Interviewer: The starting design is a nanobody against a PIN domain-containing protein.

The target sequence is: MSEIIMDTNILCSGLYSASGASFKILEHLAAGRIRLALSTPLLFEYEDVLKRNQTKLNLLDEDIDVVLDNLCAFSRFQKVYFLWRPYLPDAKDDLVLELAVAAKVKTVVTHNLKDFVGIDKFGVEAIVPKTLLERL

The nanobody sequence is: EVQLVESGGGLVQPGGSLTLSCAASGSSISLYDVAWYRQAPGKKRELVAGIRRSGKASYMDSVKGRFTISRDNAKNSVYLQMNSLRAEDTAVYYCAARPKGSFLYDYWGQGTLVTVSS

Predicted complex (target, then binder):
Amino acid sequence: MSEIIMDTNILCSGLYSASGASFKILEHLAAGRIRLALSTPLLFEYEDVLKRNQTKLNLLDEDIDVVLDNLCAFSRFQKVYFLWRPYLPDAKDDLVLELAVAAKVKTVVTHNLKDFVGIDKFGVEAIVPKTLLERL
Amino acid sequence: EVQLVESGGGLVQPGGSLTLSCAASGSSISLYDVAWYRQAPGKKRELVAGIRRSGKASYMDSVKGRFTISRDNAKNSVYLQMNSLRAEDTAVYYCAARPKGSFLYDYWGQGTLVTVSS
Repeated sequence: MSEIIMDTNILCSGLYSASGASFKILEHLAAGRIRLALSTPLLFEYEDVLKRNQTKLNLLDEDIDVVLDNLCAFSRFQKVYFLWRPYLPDAKDDLVLELAVAAKVKTVVTHNLKDFVGIDKFGVEAIVPKTLLERL
Repeated sequence: EVQLVESGGGLVQPGGSLTLSCAASGSSISLYDVAWYRQAPGKKRELVAGIRRSGKASYMDSVKGRFTISRDNAKNSVYLQMNSLRAEDTAVYYCAARPKGSFLYDYWGQGTLVTVSS
């Protein structure tokens, strides 16, 4: 079973369009075909992105709770004890890399590969949803 | 596997009331969160109200105080009581169900038309 870290833009785009590759990743996660590694900081970023886009995504507050509960249920929770700041162009992306290293997860899924240039030195690869789906 | 059929739509005057029903078959509605959506001509489908498996109900601001969602698991049905109807409530109303573990509503009915007109 593949284990991944999912950038916030995958969650948002997956909930926006059920016909896209990001939504297919969510379906695989719910089916147990892939597993998500998660940290407390990343979970808060998921909540923040859902709240900021709540109207666009057509979500009630209770729907946000359901999404977050599901993500937690499908994930391996990893505590992160060290700081890598600043390493990547956007400091919020550093929390994704820190989780990958701490959890020993090699794959970060994102729509925005250029935010993760250079992470290969940590044994971590950033890929787009289509690439992940092709490997399954 | 649940199948949903909406009923109770029709023509009603402003200020009037209607009750929509969403009848489930093929599975128990008790296993699902349920929501009502609506779509007016030329507009995108929008959320109206939702009810969780626990019975907790939530409403969009545009319908709070006027609409009430309820579930009756023994009758395998969900209801939308619509009071104080306005012209802007005119739409096709859809019932949708979300099983535990799903991120979106997977199952949809065919819709029932509500027209609020003088």

How does it sit?

Designer: Every structure and outcome here is computed, and none is confirmed by experiment. Numbering is sequential along each chain, not an antibody scheme.

The binder's CDR3 lies against the target's helices. Its Phe103 nestles among target Leu26, Val67, Asn70, Leu71 and Phe74, and its Leu104 meets target Phe23. Binder Arg98 and Tyr105 both engage target Asp63, while binder Ser102 has a backbone hydrogen bond with target Asn70. CDR2 faces target Leu60 and Glu62, and framework Leu47 and Met60 cover the target loop from Asn58 to Leu60.

Interviewer: Call the best design so far the parent. What does Leu104Phe do in CDR3?

Designer: Predicted binding is about the same. Leucine touches target Phe23, and the ring also reaches Leu15 and Leu26, while binder Phe103 picks up target Ala30. The extra contact brings no clear benefit, so leucine stays.

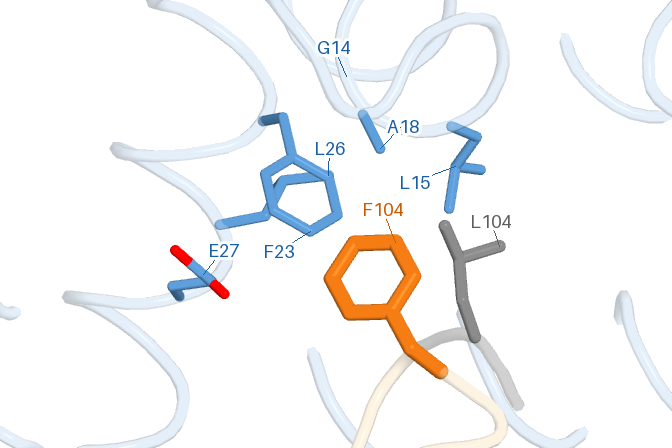
Leu104Phe, with the old side chain gray, the new one orange and target residues blue, including Leu15, Phe23 and Leu26. Here and below, any dashes link polar atoms that lie close in one sampled model; the discussion ignores those that don't recur across predictions.

Interviewer: And Gly50Trp, in CDR2?

Designer: That mutant ranks lower. Glycine only grazes target Leu60, and with tryptophan the binder cannot be placed reliably. There may be too little room for a large ring.

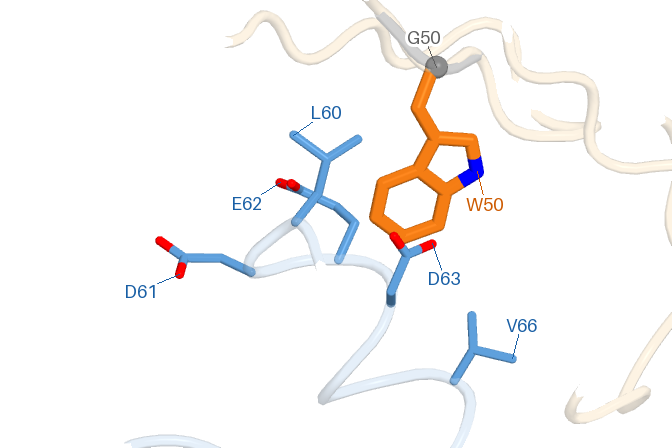
Gly50Trp overlaid on the parent's pose, near target Leu60, Glu62 and Asp63.

Interviewer: What about Ser58Leu, also in CDR2?

Designer: Predicted affinity is far lower. Serine rests against target Leu60, whereas the mutant has no dependable pose. Pairing two leucines sounds attractive, but the added bulk probably does not fit.

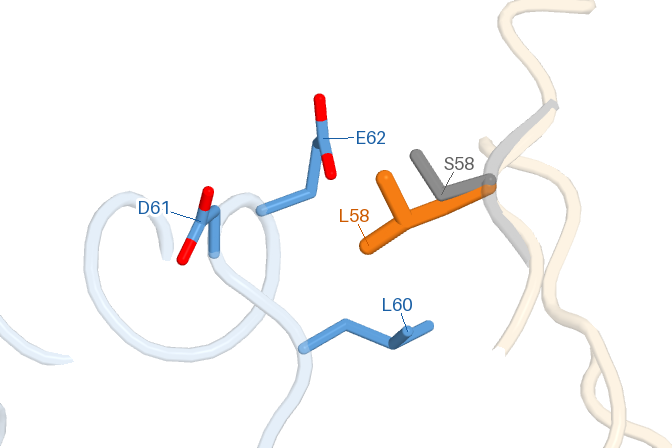
Ser58Leu overlaid on the parent's pose, beside target Leu60, Asp61 and Glu62.

Interviewer: How do Lys56Arg and Leu104Tyr fare together?

Designer: Their predicted effect is negative. In the parent, Lys56 of CDR2 forms a salt bridge with target Glu62, and binder Leu104 contacts target Phe23. Arginine keeps the charge in a different shape, and tyrosine brings a hydroxyl toward a nonpolar patch. The mutant's placement is uncertain, and neither edit can be blamed alone.

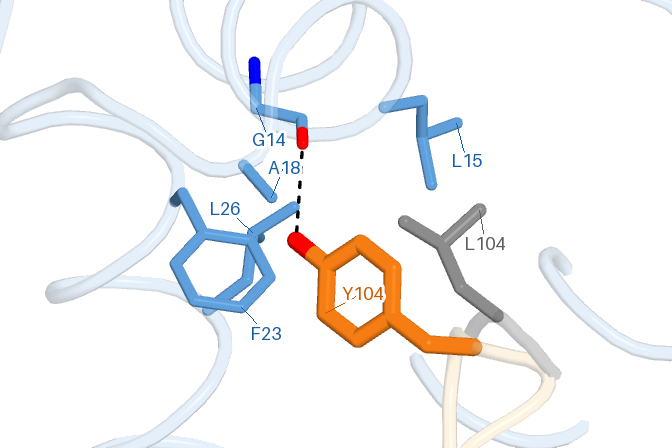
Leu104Tyr, with target Leu15, Phe23 and Leu26.

Interviewer: What happens with Ser58Tyr?

Designer: Predicted binding is weaker. Serine's contact with target Leu60 gives way to an unsettled pose. As with leucine, I suspect crowding against the target loop.

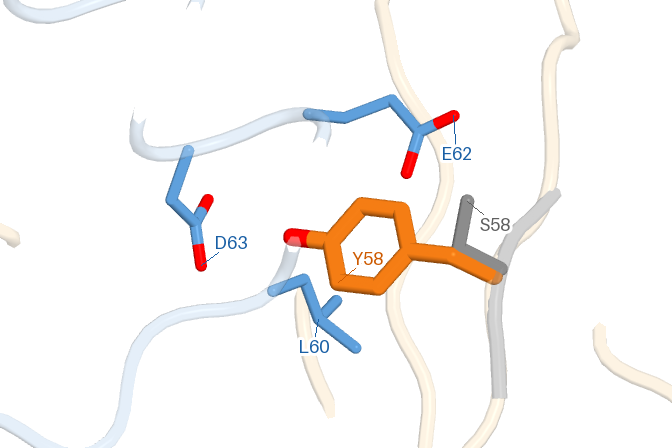
Ser58Tyr overlaid on the parent's pose, near target Leu60, Glu62 and Asp63.

Interviewer: And Ser58Gly with Lys100Glu?

Designer: This mutant ranks far higher and becomes the parent. Without a side chain, Gly58 just brushes target Leu60 and Glu62, which may let CDR2 settle more comfortably. Position 100, in CDR3, has no consistent target contact before or after its charge reversal. The contacts do not plainly explain the gain, and the credit belongs to the pair.

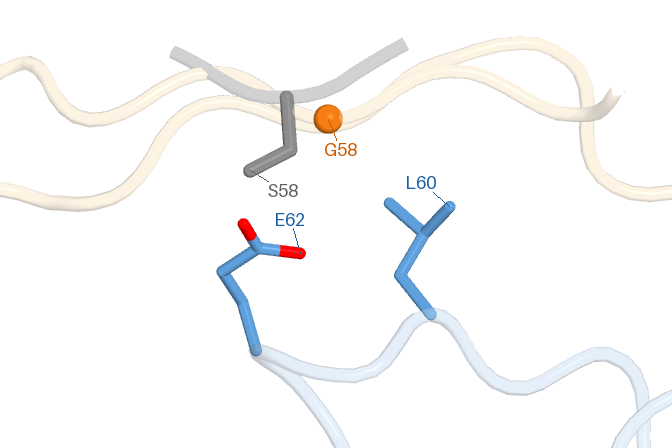
Ser58Gly, beside target Leu60 and Glu62.

Interviewer: On that parent, what do Tyr59Met and Ser102Gln do?

Designer: The predicted effect is strongly negative. In CDR2, methionine loses tyrosine's faint contact with target Leu60. In CDR3, glutamine only skims target Val66 and Asn70, and the backbone hydrogen bond to Asn70 passes from binder position 102 to Gly101.

The whole binder shifts. Its Leu47 loses the hydrogen bond to target Asn58 and the contact with Leu59, its Met60 moves from target Leu60 to Asn58, and its Leu104 gains target Leu26. Either edit, or both, could be responsible.

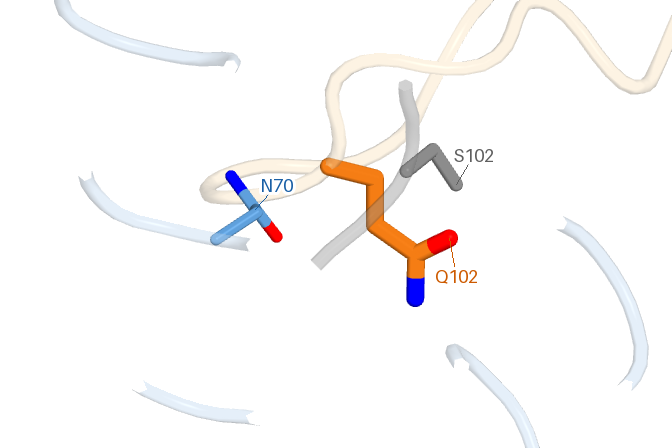
Ser102Gln, beside target Asn70.

Interviewer: What about Arg98Lys in CDR3?

Designer: Predicted binding is much weaker. Arginine forms a salt bridge with target Asp63 and leans on Val66, while the lysine mutant finds no reliable placement. Both are positive, so arginine's reach and its flat, hydrogen-bonding guanidinium group probably matter beyond charge.

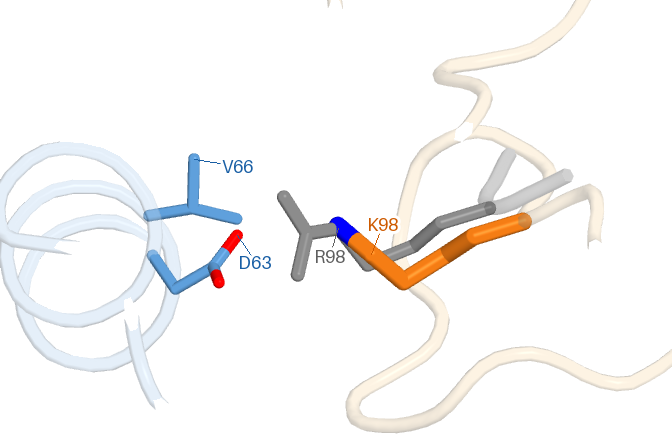
Arg98Lys, with target Asp63 and Val66.

Interviewer: How does Arg52Tyr do in CDR2?

Designer: Predicted affinity is higher, and the edit is carried forward. Arginine lies against target Glu62 without forming a salt bridge. Tyrosine keeps that contact, extends onto target Asp63 and hydrogen-bonds to it. A well-placed ring and hydroxyl seem to suit this acidic spot better than an opposite charge.

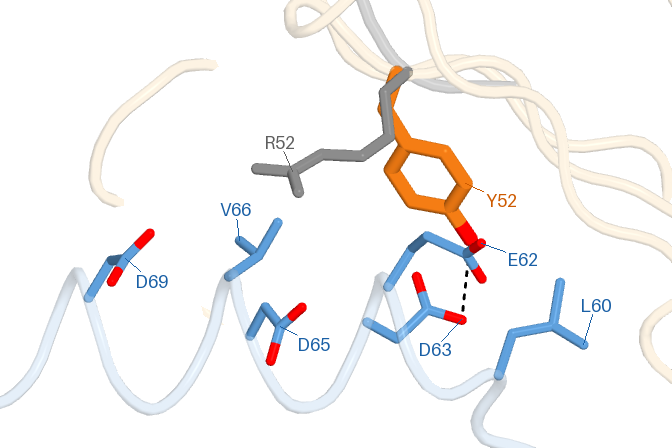
Arg52Tyr, near target Glu62, Asp63 and Val66.

Interviewer: And Gly58Val?

Designer: It ranks far lower. Glycine sits lightly against target Leu60 and Glu62, and valine leaves the pose unresolved. Branching right beside the backbone likely needs more space than this site offers.

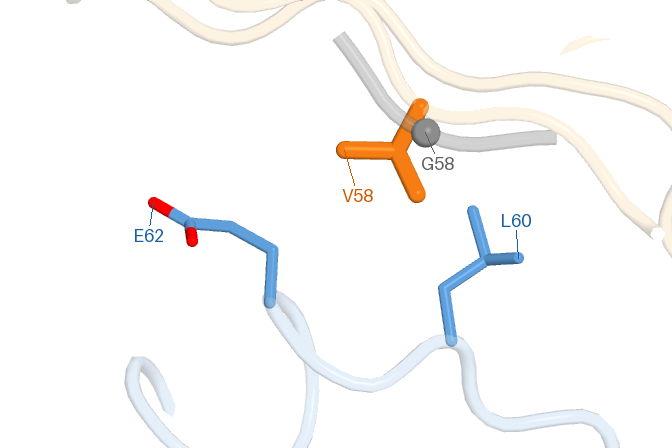
Gly58Val, beside target Leu60 and Glu62.

Interviewer: What does Tyr59Asn do?

Designer: The predicted effect is roughly neutral, so tyrosine stays. Both side chains make only glancing contact with target Leu60, which suggests the ring contributes little to the interface.

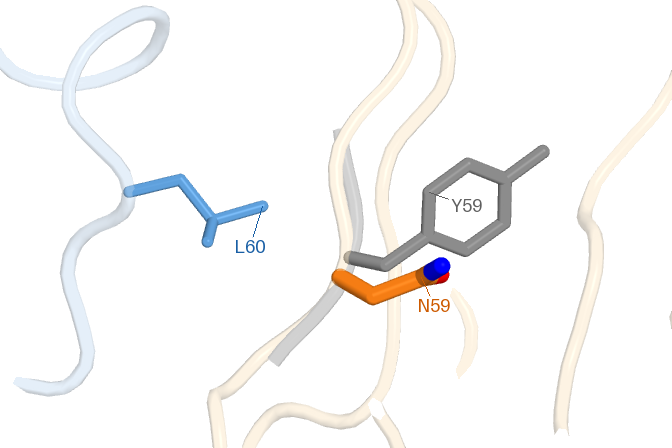
Tyr59Asn, beside target Leu60.

Interviewer: What about Tyr52Arg with Glu100Pro?

Designer: Predicted affinity is lower. Arginine retains target Glu62 but gives up the packing and hydrogen bond with Asp63. Proline, like glutamate, has no lasting target contact. The earlier comparison at position 52 points to the loss of tyrosine, though proline's own effect is unknown.

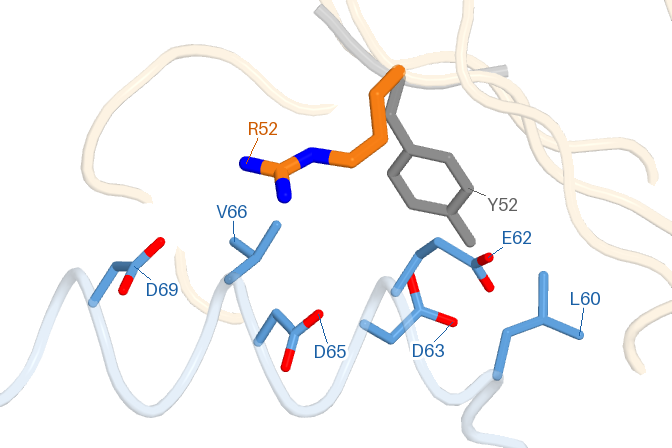
Tyr52Arg, near target Glu62, Asp63 and Val66.

Interviewer: And Phe103His, in CDR3?

Designer: Predicted binding is far weaker. Phenylalanine occupies the largely hydrophobic pocket around target Leu26, Val67, Leu71 and Phe74, and histidine yields no trustworthy pose. Its smaller, more polar ring probably fills that pocket poorly and costs more to bury.

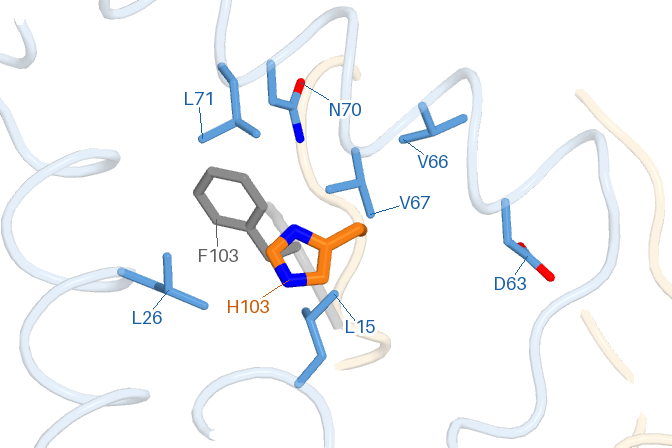
Phe103His overlaid on the parent's pose, among target Leu26, Val67, Asn70 and Leu71.

Interviewer: How does Gly58Tyr fare?

Designer: The mutant ranks much lower. Glycine's light touch on target Leu60 and Glu62 is replaced by an uncertain placement. Together with the other larger residues at this position, that suggests a tight limit on size.

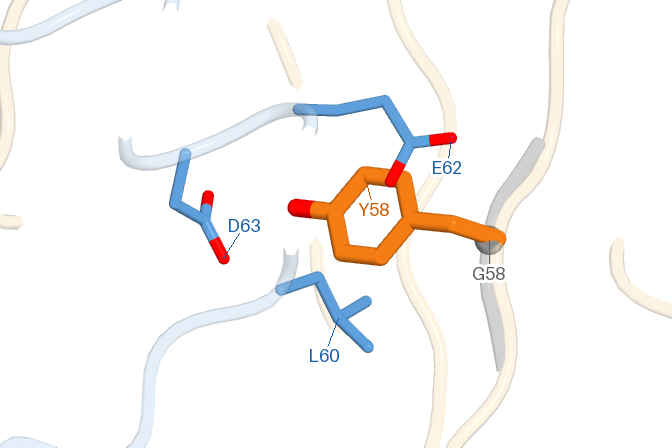
Gly58Tyr overlaid on the parent's pose, near target Leu60, Glu62 and Asp63.

Interviewer: And next door, Ala57Arg?

Designer: Predicted affinity is essentially unchanged, and alanine stays. Either residue scarcely reaches target Glu62, and arginine forms no salt bridge. Being near an acidic residue does not ensure a useful pairing.

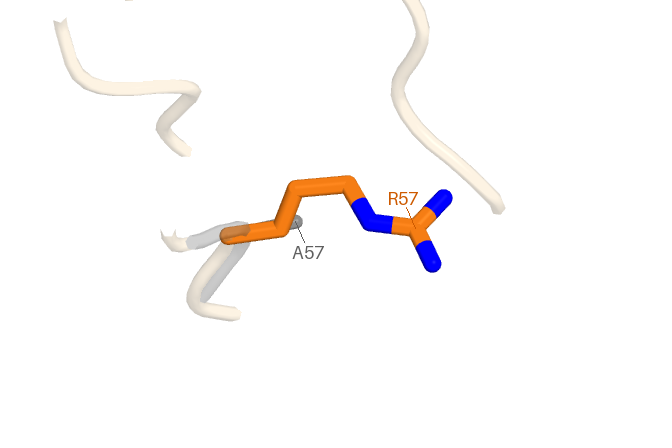
Ala57Arg, with no target residue close enough to be drawn.

Interviewer: What happens with Tyr52Lys?

Designer: The predicted effect is negative. Like arginine, lysine contacts target Glu62 but lacks tyrosine's packing and hydrogen bond with Asp63. That supports the idea that reaching Asp63 is what counts here.

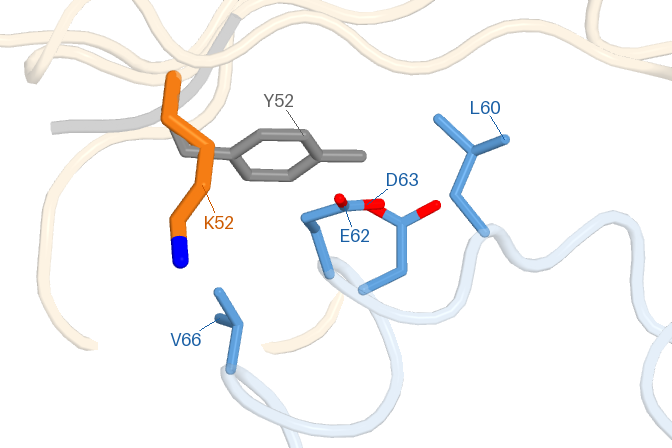
Tyr52Lys, near target Glu62, Asp63 and Val66.

Interviewer: What about Phe103Trp?

Designer: Predicted binding is stronger, and this mutant becomes the parent. Tryptophan keeps phenylalanine's contacts with target Leu26, Val67, Asn70, Leu71 and Phe74, adds Phe23 and hydrogen-bonds to the backbone of Leu26. The larger ring plausibly fills the pocket better, and its NH offers a donor that phenylalanine lacks. Histidine can donate too, so a donor alone appears insufficient.

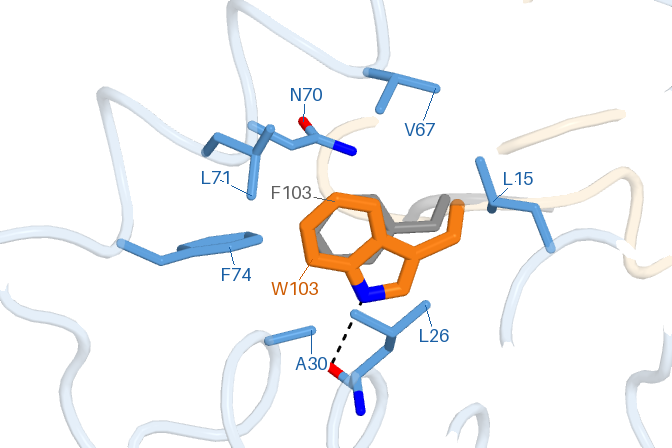
Phe103Trp, among target Leu26, Val67, Asn70, Leu71 and Phe74.

Interviewer: And Tyr52Glu with Arg98Lys?

Designer: Predicted affinity is much lower. Both parent residues engage target Asp63, and without them no convincing pose emerges. Glutamate may be repelled by target Glu62 and Asp63, but Arg98Lys alone is already very unfavorable on an earlier parent, so glutamate's share is unclear.

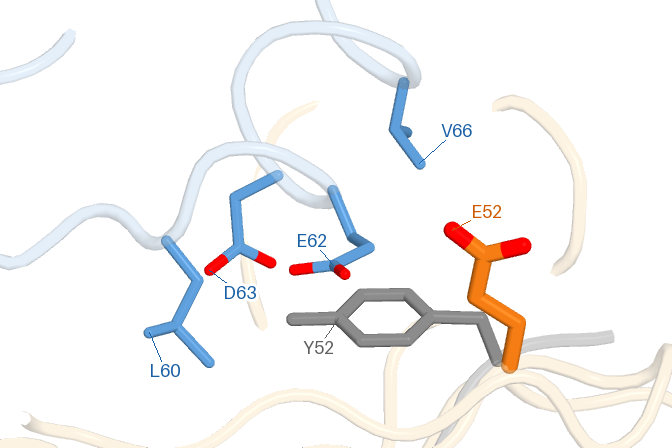
Tyr52Glu overlaid on the parent's pose, near target Glu62, Asp63 and Val66.

Interviewer: Which design ranks highest overall?

Designer: The one carrying Arg52Tyr, Ser58Gly, Lys100Glu and Phe103Trp. It ranks far higher than the start, and its interface is predicted with confidence.

Its sequence is: EVQLVESGGGLVQPGGSLTLSCAASGSSISLYDVAWYRQAPGKKRELVAGIYRSGKAGYMDSVKGRFTISRDNAKNSVYLQMNSLRAEDTAVYYCAARPEGSWLYDYWGQGTLVTVSS

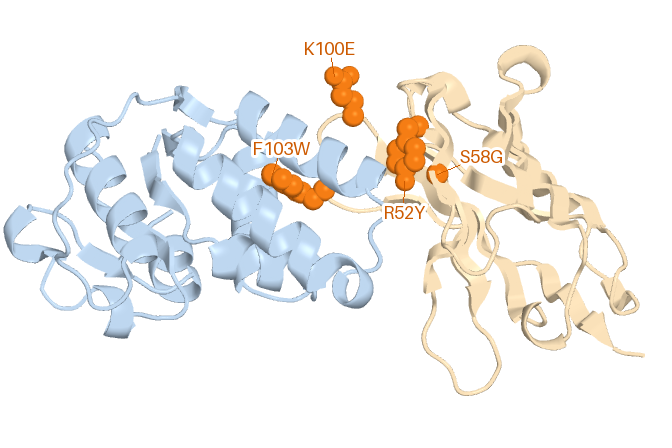
The whole final complex, with the target pale blue, the binder pale orange and the side chains that differ from the start as orange spheres.

Interviewer: So what does this target want from a binder?

Designer: The predictions favor a large aromatic residue at binder position 103, preferably tryptophan, in the hydrophobic pocket between the target's helices. Around target Asp63, they favor arginine at 98 for the salt bridge and tyrosine at 52 for packing and a hydrogen bond, alongside binder Tyr105.

The best design also holds the target loop through framework Arg45, Leu47 and Met60, and keeps the backbone hydrogen bond between its Ser102 and target Asn70. Position 58 appears to need minimal bulk, although glycine's gain over serine is seen only together with Lys100Glu. The single edits at 57, 59 and 104 make little difference.

The predictions argue against bulk at 50 or 58, histidine at 103, lysine at 98, and trading Tyr52 for a positive charge simply because the target surface is acidic.